# Redesigning a minibinder against a Rhodobacterales metallophosphoesterase

The target is a metallophosphoesterase from Rhodobacterales.

Target sequence: MQKIVVFTDIHFVPEGETIIGLDPAARFAQGLAHAQKHHPDAARIVITGDLTHHGTDPEYRRLQAALADVQIPVSLMLGNHDRRGPFRSVFTDAPQTPEGFV

Starting minibinder: SLLDREIRAAVEMSRIIRETIRRLSGGDEELSAAGMIAANLYAAEQGYGPLVVDEDLVEEILTPAKRESIREFAREAYEEFRREQ

The predicted pose of the binder on its target:
Amino acid sequence: MQKIVVFTDIHFVPEGETIIGLDPAARFAQGLAHAQKHHPDAARIVITGDLTHHGTDPEYRRLQAALADVQIPVSLMLGNHDRRGPFRSVFTDAPQTPEGFV
Amino acid sequence: SLLDREIRAAVEMSRIIRETIRRLSGGDEELSAAGMIAANLYAAEQGYGPLVVDEDLVEEILTPAKRESIREFAREAYEEFRREQ
């Protein structure tokens, strides 16, 4: 049996923006730190979309930076707010799946 | 793939949480997004870390009891978020 860790609807925004006073990147970093500390044996971290709030290149670059040092394999899945073009311009090596995800 | 069942369970769990929070927010787009962001951190603060999918969840995700448990989690996370607002 393998376990996976899930984040959902992380809604990254460009640097300096917030959603109802929340900084999505800061919240994600806290959750990611907990995941790596408490579940280092997870087979994968799956982030189900929406990954970004506006579907823009700066948001995906910000997410990419947040994932830079993660040791657990990460799978990203796009949601309705995400845009495939900007996503692929940043995550150039992301695999595709039958669900149309990265 | 080897993780296909686990990923499907993760997607289903995410849908239940999203539907619950969207309902609690009255359908407000930004409040729903904020609620989802808060739910990820709430899971971590409760000692679960981010949401975890294991074999038990894969087997139980379609049962009414587990689905209600997930809705209860989402409601608790949203209520904590709103108390802080």
């Amino acid at each position: 049996m393998q376990k996976i860790v899930v984040f959902t609807d992380i809604h990254f925004v460009p640097e300096g923006e917030t959603i109802i006073g929340l900084d999505p990147a800061a919240r994600f970093a806290q959750g990611l730190a907990h995941a790596q500390k408490h579940h280092p044996d997870a087979a994968r971290i799956v982030i189900t979309g929406d990954l970004t709030h506006h579907g823009t290149d700066p948001e995906y670059r910000r997410l990419q930076a947040a994932l830079a040092d993660v040791q657990i394999p990460v799978s990203l899945m796009l949601g309705n707010h995400d845009r495939r073009g900007p996503f692929r311009s940043v995550f150039t090596d992301a695999p595709q799946t039958p669900e149309g995800f990265v | 793939s080897l993780l296909d069942r686990e990923i499907r369970a993760a997607v289903e769990m995410s849908r239940i949480i999203r539907e619950t929070i969207r309902r609690l927010s009255g359908g407000d787009e930004e409040l729903s997004a904020a609620g989802m962001i808060a739910a990820n951190l709430y899971a971590a603060e409760q000692g679960y870390g981010p949401l975890v999918v294991d074999e038990d969840l894969v087997e139980e995700i379609l049962t009414p009891a587990k689905r209600e448990s997930i809705r209860e989690f989402a409601r608790e996370a949203y209520e904590e978020f709103r108390r802080e607002q």

All structures and outcomes here come from a structural model and have not been verified by experiment.

## Mutant 1

Met13Tyr, Leu41Ser and Leu51Asn together strengthened predicted binding. Ser41 kept leucine's contacts with the target's Arg27 and Gln30 and added a hydrogen bond to Arg27, whose charged side chain plausibly suits a polar neighbor. Binder Glu45 and Glu84 also formed salt bridges with that arginine. Asn51 retained the backbone pairing with target Val6 and packed against it, while Tyr13 lost methionine's contact there. All three were carried into the template, the best design so far.

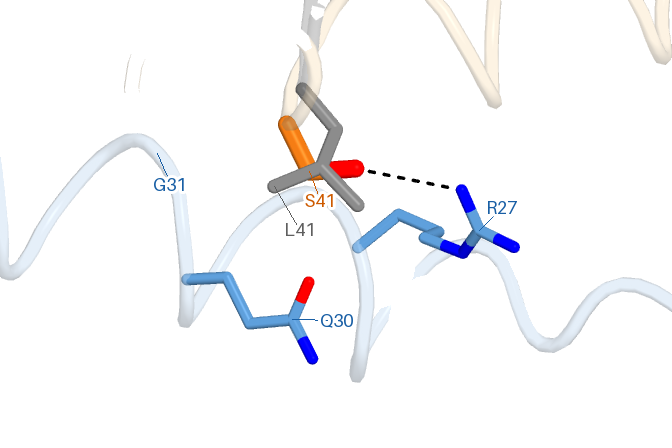
Leu41Ser beside Arg27, Gln30 and Gly31, with the old side chain gray, the new one orange and target residues blue. Each close-up shows one of several predicted models, with close polar atoms joined by dashes; the text goes by what most predictions agree on, which may be fewer bonds.

## Mutant 2

Ala10Arg with Ala33Gly was far less likely to bind, by the model. The alanines had rested against the target's Val6 and His11, respectively, and the mutant could not be placed reliably. Arginine may be too large and charged to sit beside Val6, and glycine can loosen a helix.

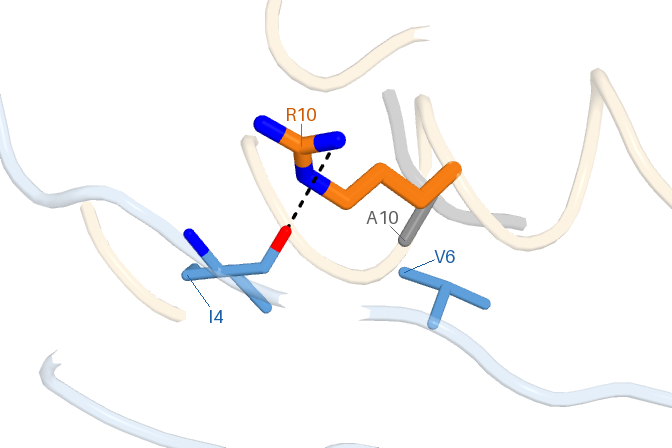
Ala10Arg near target Ile4 and Val6.

## Mutant 3

Ala33Leu and Glu55Trp left predicted binding about the same, so the template stayed. Leu33 extended from the target's His11 to Ile19. Trp55 traded packing on target Met1 for a backbone hydrogen bond with Gln2. Both sites seemed to have room for larger side chains.

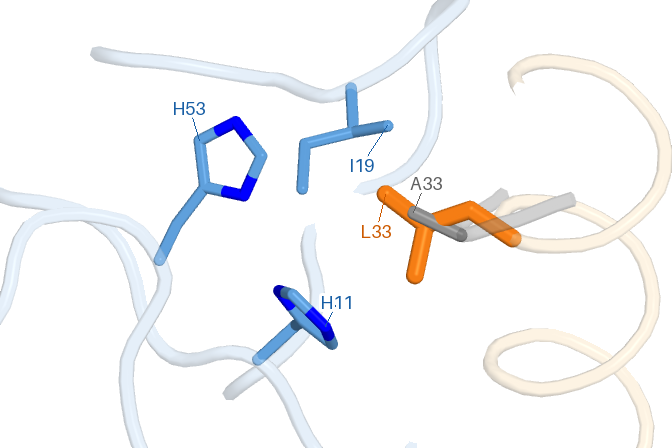
Ala33Leu with target His11, Ile19 and His53.

## Mutant 4

The calculation disfavored Ser41Gln with Pro50Ile. Gln41 hydrogen-bonded to the target's Gln30 as well as Arg27, but binder Glu45 lost its salt bridge. Ile50 gave up proline's packing on target Val5, Ala35 and His39. The extra hydrogen bond evidently did not offset the other changes.

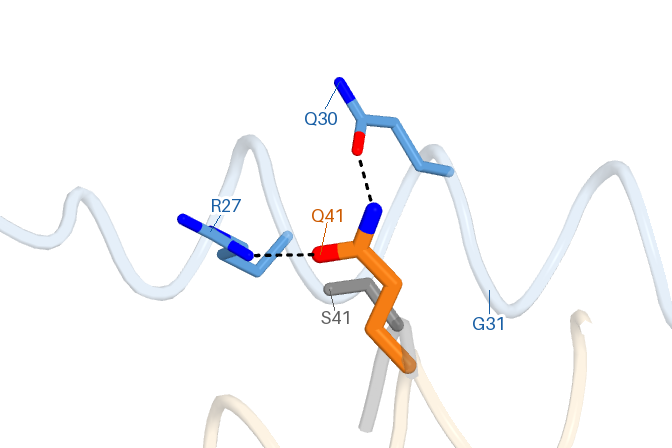
Ser41Gln with target Arg27, Gln30 and Gly31.

## Mutant 5

Leu31Ala and Ile37Met were predicted to destabilize the complex. Ala31 scarcely reached the target's Ile20, which leucine had covered. Met37 kept target Ile19, Leu22 and Pro24 but lost His11 and Arg27, and the binder's salt bridges to Arg27 disappeared. Flexible methionine may fill this site less neatly than branched isoleucine.

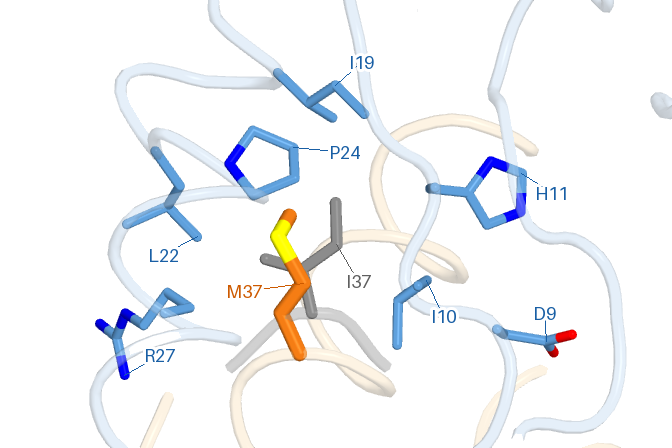
Ile37Met among target His11, Ile19, Leu22, Pro24 and Arg27.

## Mutant 6

With Ala34His, Pro50Ser and Val52Ala, predicted binding was much weaker. His34 on the binder touched target Ile19 in addition to Ile20, putting a bulky polar ring against hydrophobic side chains. Ser50 exchanged proline's partners for target Phe7, and Ala52 lost valine's hold on target Lys3 and His39. Crowding at one site and thinner packing at another could both have contributed.

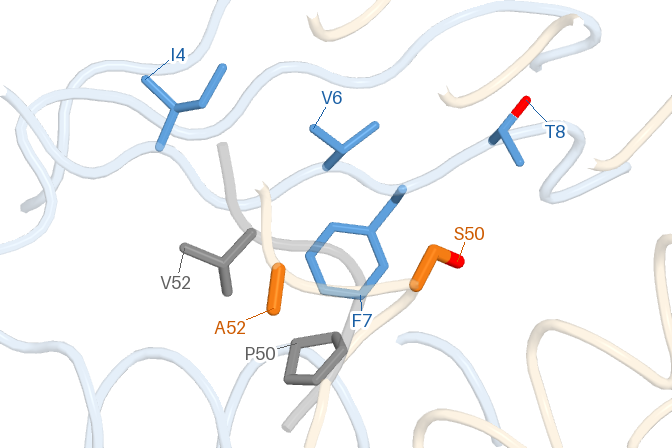
Pro50Ser and Val52Ala near target Ile4, Val6, Phe7 and Thr8, with the old binder overlaid on the new pose.

## Mutant 7

Ile37Trp plus Ala44His made binding less likely in the model. Trp37 hydrogen-bonded to the backbone of the target's Ile10 and reached Phe28, but left His11 and Ile19. His44 touched target His34, as alanine had. Binder Asn40 and Ser41 lost packing, suggesting that the larger rings displaced their shared helix.

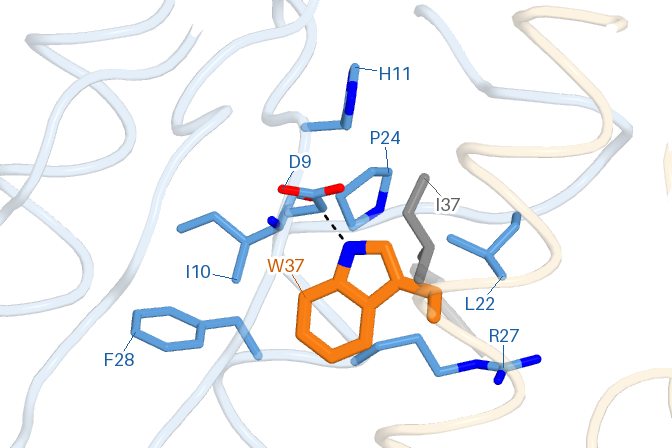
Ile37Trp among target Ile10, His11, Leu22, Pro24, Arg27 and Phe28.

## Mutant 8

Ala10Ser and Gln85Tyr weakened predicted binding. Ser10 still touched the target's Val6, though a hydroxyl is a poorer match for valine than a methyl. Tyr85 spread over target Ile20, Gly21 and Leu22, where glutamine had only grazed Ile20, but neighboring binder Glu84 lost its salt bridge to Arg27.

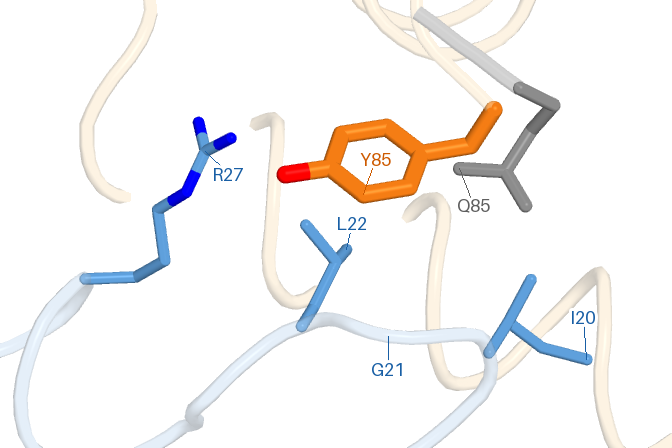
Gln85Tyr with target Ile20, Gly21, Leu22 and Arg27.

## Mutant 9

Ile37Val with Pro50Met made little difference to the calculation and was not adopted. Val37 dropped the target's His11 and Ile19 but held Leu22, Pro24 and Arg27, so a smaller branched residue apparently sufficed. Met50 made no lasting contact, which argues against lost proline packing as the whole explanation for mutants 4 and 6.

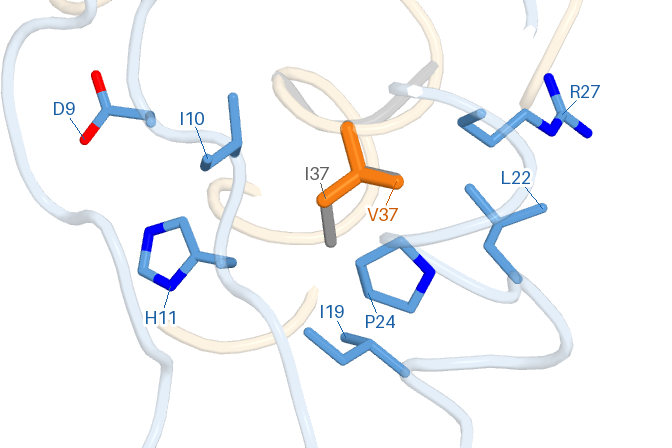
Ile37Val among target His11, Ile19, Leu22, Pro24 and Arg27.

## Mutant 10

Leu3Ile, Ala44Arg and Glu84Leu were disfavored by the calculation. Ile3 added the target's Arg44 to its contact with Gln2, and binder Arg44 reached target Gln30 as well as His34. Leu84, however, could not form glutamate's salt bridge with target Arg27 and made no stable contact, a plausible cost.

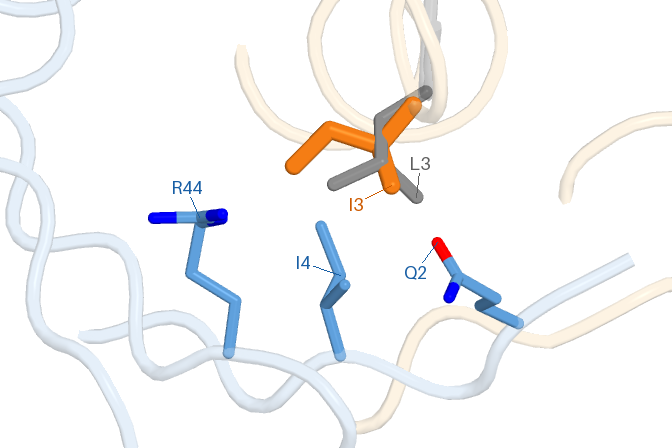
Leu3Ile with target Gln2, Ile4 and Arg44.

## Mutant 11

Ala10Asp, Arg18Lys and Ala34His were predicted to destabilize the complex greatly, leaving no trustworthy arrangement. Arg18 had formed a salt bridge with the target's Asp9 and hydrogen bonds to Thr8 and the Gly49 backbone, a network that lysine's single amino group would struggle to reproduce. The alanines had faced hydrophobic target Val6 and Ile20, so any of the three substitutions could be responsible.

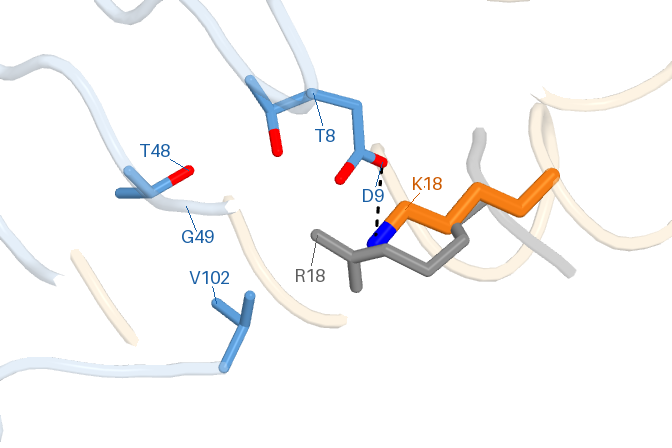
Arg18Lys near target Thr8, Asp9, Thr48 and Gly49.

## Mutant 12

Ser41Leu and Asn51Leu, restoring two starting residues, gave weaker predicted binding. Leu51 made the same contacts with the target's Val6 as asparagine. Leu41 lost the hydrogen bond to target Arg27 and the packing on Gln30, while binder Ser14 lost its hydrogen bond to Thr48. This points toward serine at 41, without isolating it.

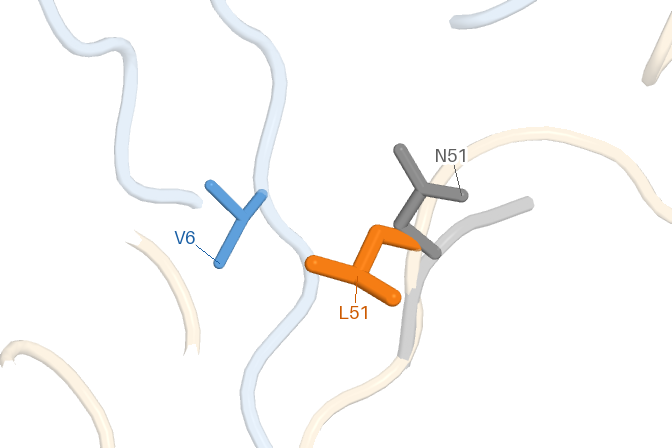
Asn51Leu beside target Val6.

## Mutant 13

Glu6Leu with Glu45Arg was favored by the calculation and became the template. Leu6 shifted from the target's Met1 to Gln2 while staying on Ile4, a natural partner for a hydrophobic residue. Arg45 replaced a salt bridge to target Arg27 with a nearby like charge, which does not explain a gain. Leucine may have outweighed that cost.

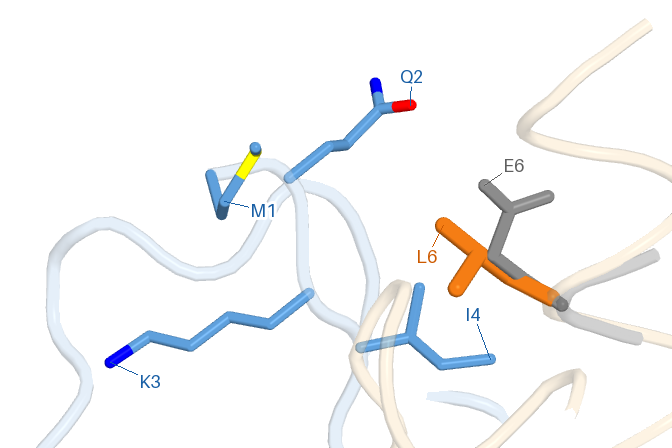
Glu6Leu with target Met1, Gln2, Lys3 and Ile4.

## Mutant 14

Ile17Val and Met36Thr were predicted to make binding less likely. Neither residue at 17 consistently touched the target. Met36 had lain across the target's Thr8 and Asp9, whereas the shorter threonine reached only Asp9, perhaps leaving a gap.

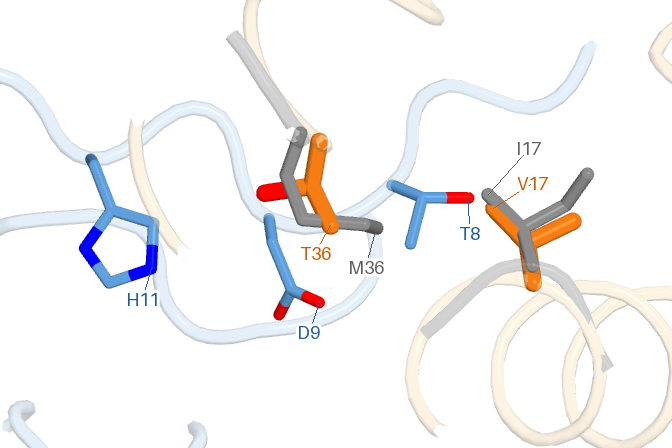
Met36Thr and Ile17Val near target Thr8, Asp9 and His11.

## Mutant 15

Ile7Phe, Val53Phe and Glu55Asp left predicted binding essentially unchanged and were set aside. Where isoleucine had only brushed the target, Phe7 covered a broad patch including Arg44, Val46 and Met77. Phe53 preserved valine's contacts with target Ile4 and Val6, and Asp55 added hydrogen bonds to the Gln2 backbone. The contacts do not explain why nothing was gained.

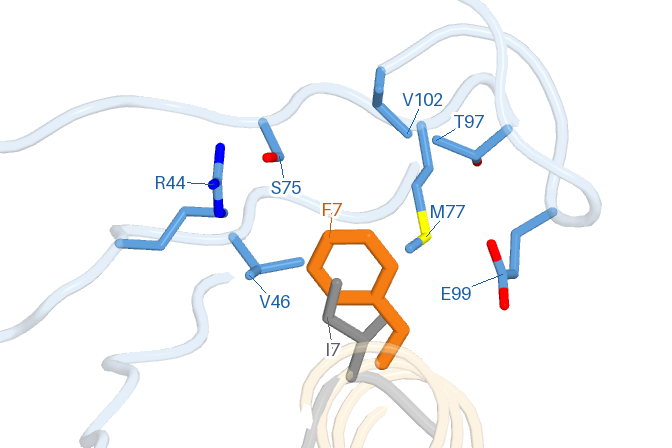
Ile7Phe with target Arg44, Val46, Ser75, Met77, Thr97 and Glu99.

## Mutant 16

Leu31Met with Ala33Ile was about as likely to bind as the template, by the model, and was not kept. Met31 settled onto the target's Ile20, which leucine now only skimmed. Ile33 added target Ile19 and His53 to alanine's contact with His11. As in mutant 3, extra bulk here appeared merely tolerated.

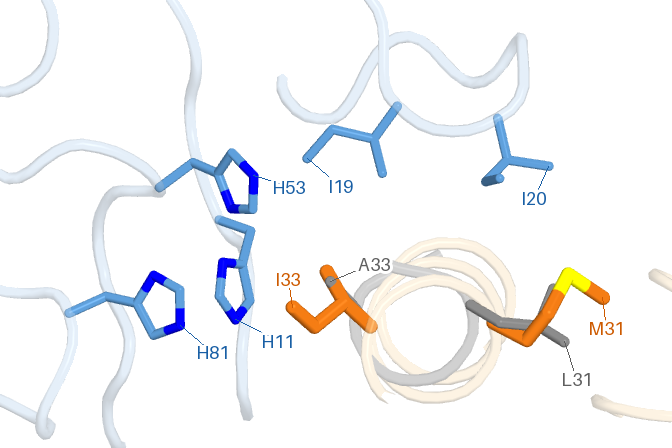
Ala33Ile and Leu31Met with target His11, Ile19, Ile20 and His53.

## Mutant 17

Glu30Leu and Ala39Val were predicted to stabilize the complex, and both were kept. Leu30 packed on the target's Ile20 as glutamate had, but offered it a hydrophobic surface in place of a charged one. Neither residue at 39 held a contact with the target, so any contribution from valine was probably indirect.

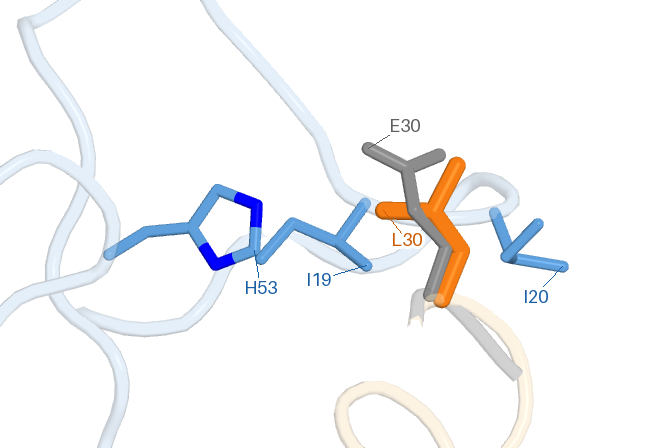
Glu30Leu with target Ile19, Ile20 and His53.

## The final design

Mutant 17 was the best overall, with far stronger predicted binding than the start and a confidently modelled interface. It carried Glu6Leu, Met13Tyr, Glu30Leu, Ala39Val, Leu41Ser, Glu45Arg and Leu51Asn.

Final sequence: SLLDRLIRAAVEYSRIIRETIRRLSGGDELLSAAGMIAVNSYAARQGYGPNVVDEDLVEEILTPAKRESIREFAREAYEEFRREQ

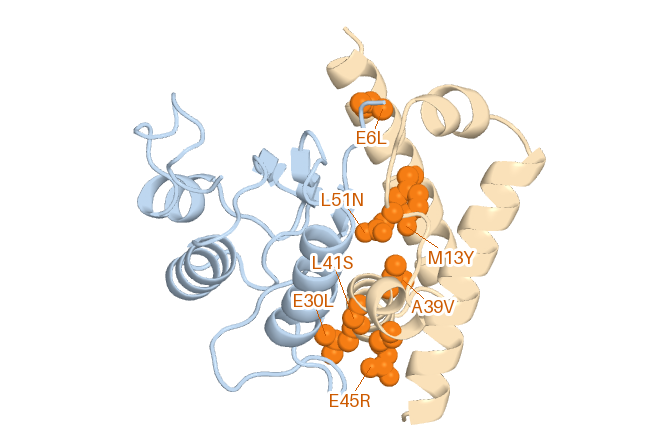
The final complex, with the target pale blue, the binder pale orange and side chains that differ from the start as orange spheres.

## What this target wants from a binder

The predictions favored hydrophobic residues against the target's exposed isoleucines: binder Leu6 on Ile4 and Leu30 on Ile20. They also favored a branched isoleucine or valine at binder position 37, against target Leu22, Pro24 and Arg27, and the long Met36 over target Thr8 and Asp9.

Polar contacts anchored the modelled interface. Binder Asn51 and Val53 paired their backbones with target Val6 and Ile4. Binder Ser14 hydrogen-bonded to Thr8 and Thr48, Asn40 to the Thr8 backbone, and Arg18 engaged Asp9 and Gly49. At target Arg27, the predictions favored the small polar Ser41 and the acidic Glu84, while the salt bridge from position 45 was dispensable.

The calculations argued against polar or bulky replacements for binder Ala10 and Ala34, methionine or tryptophan at 37, and shortening Arg18 or Met36. Enlarging positions 7, 33 and 53 brought no predicted benefit. Because every mutant combined substitutions, these preferences remain inferences, but matching the target's chemistry seemed to matter more than covering extra surface.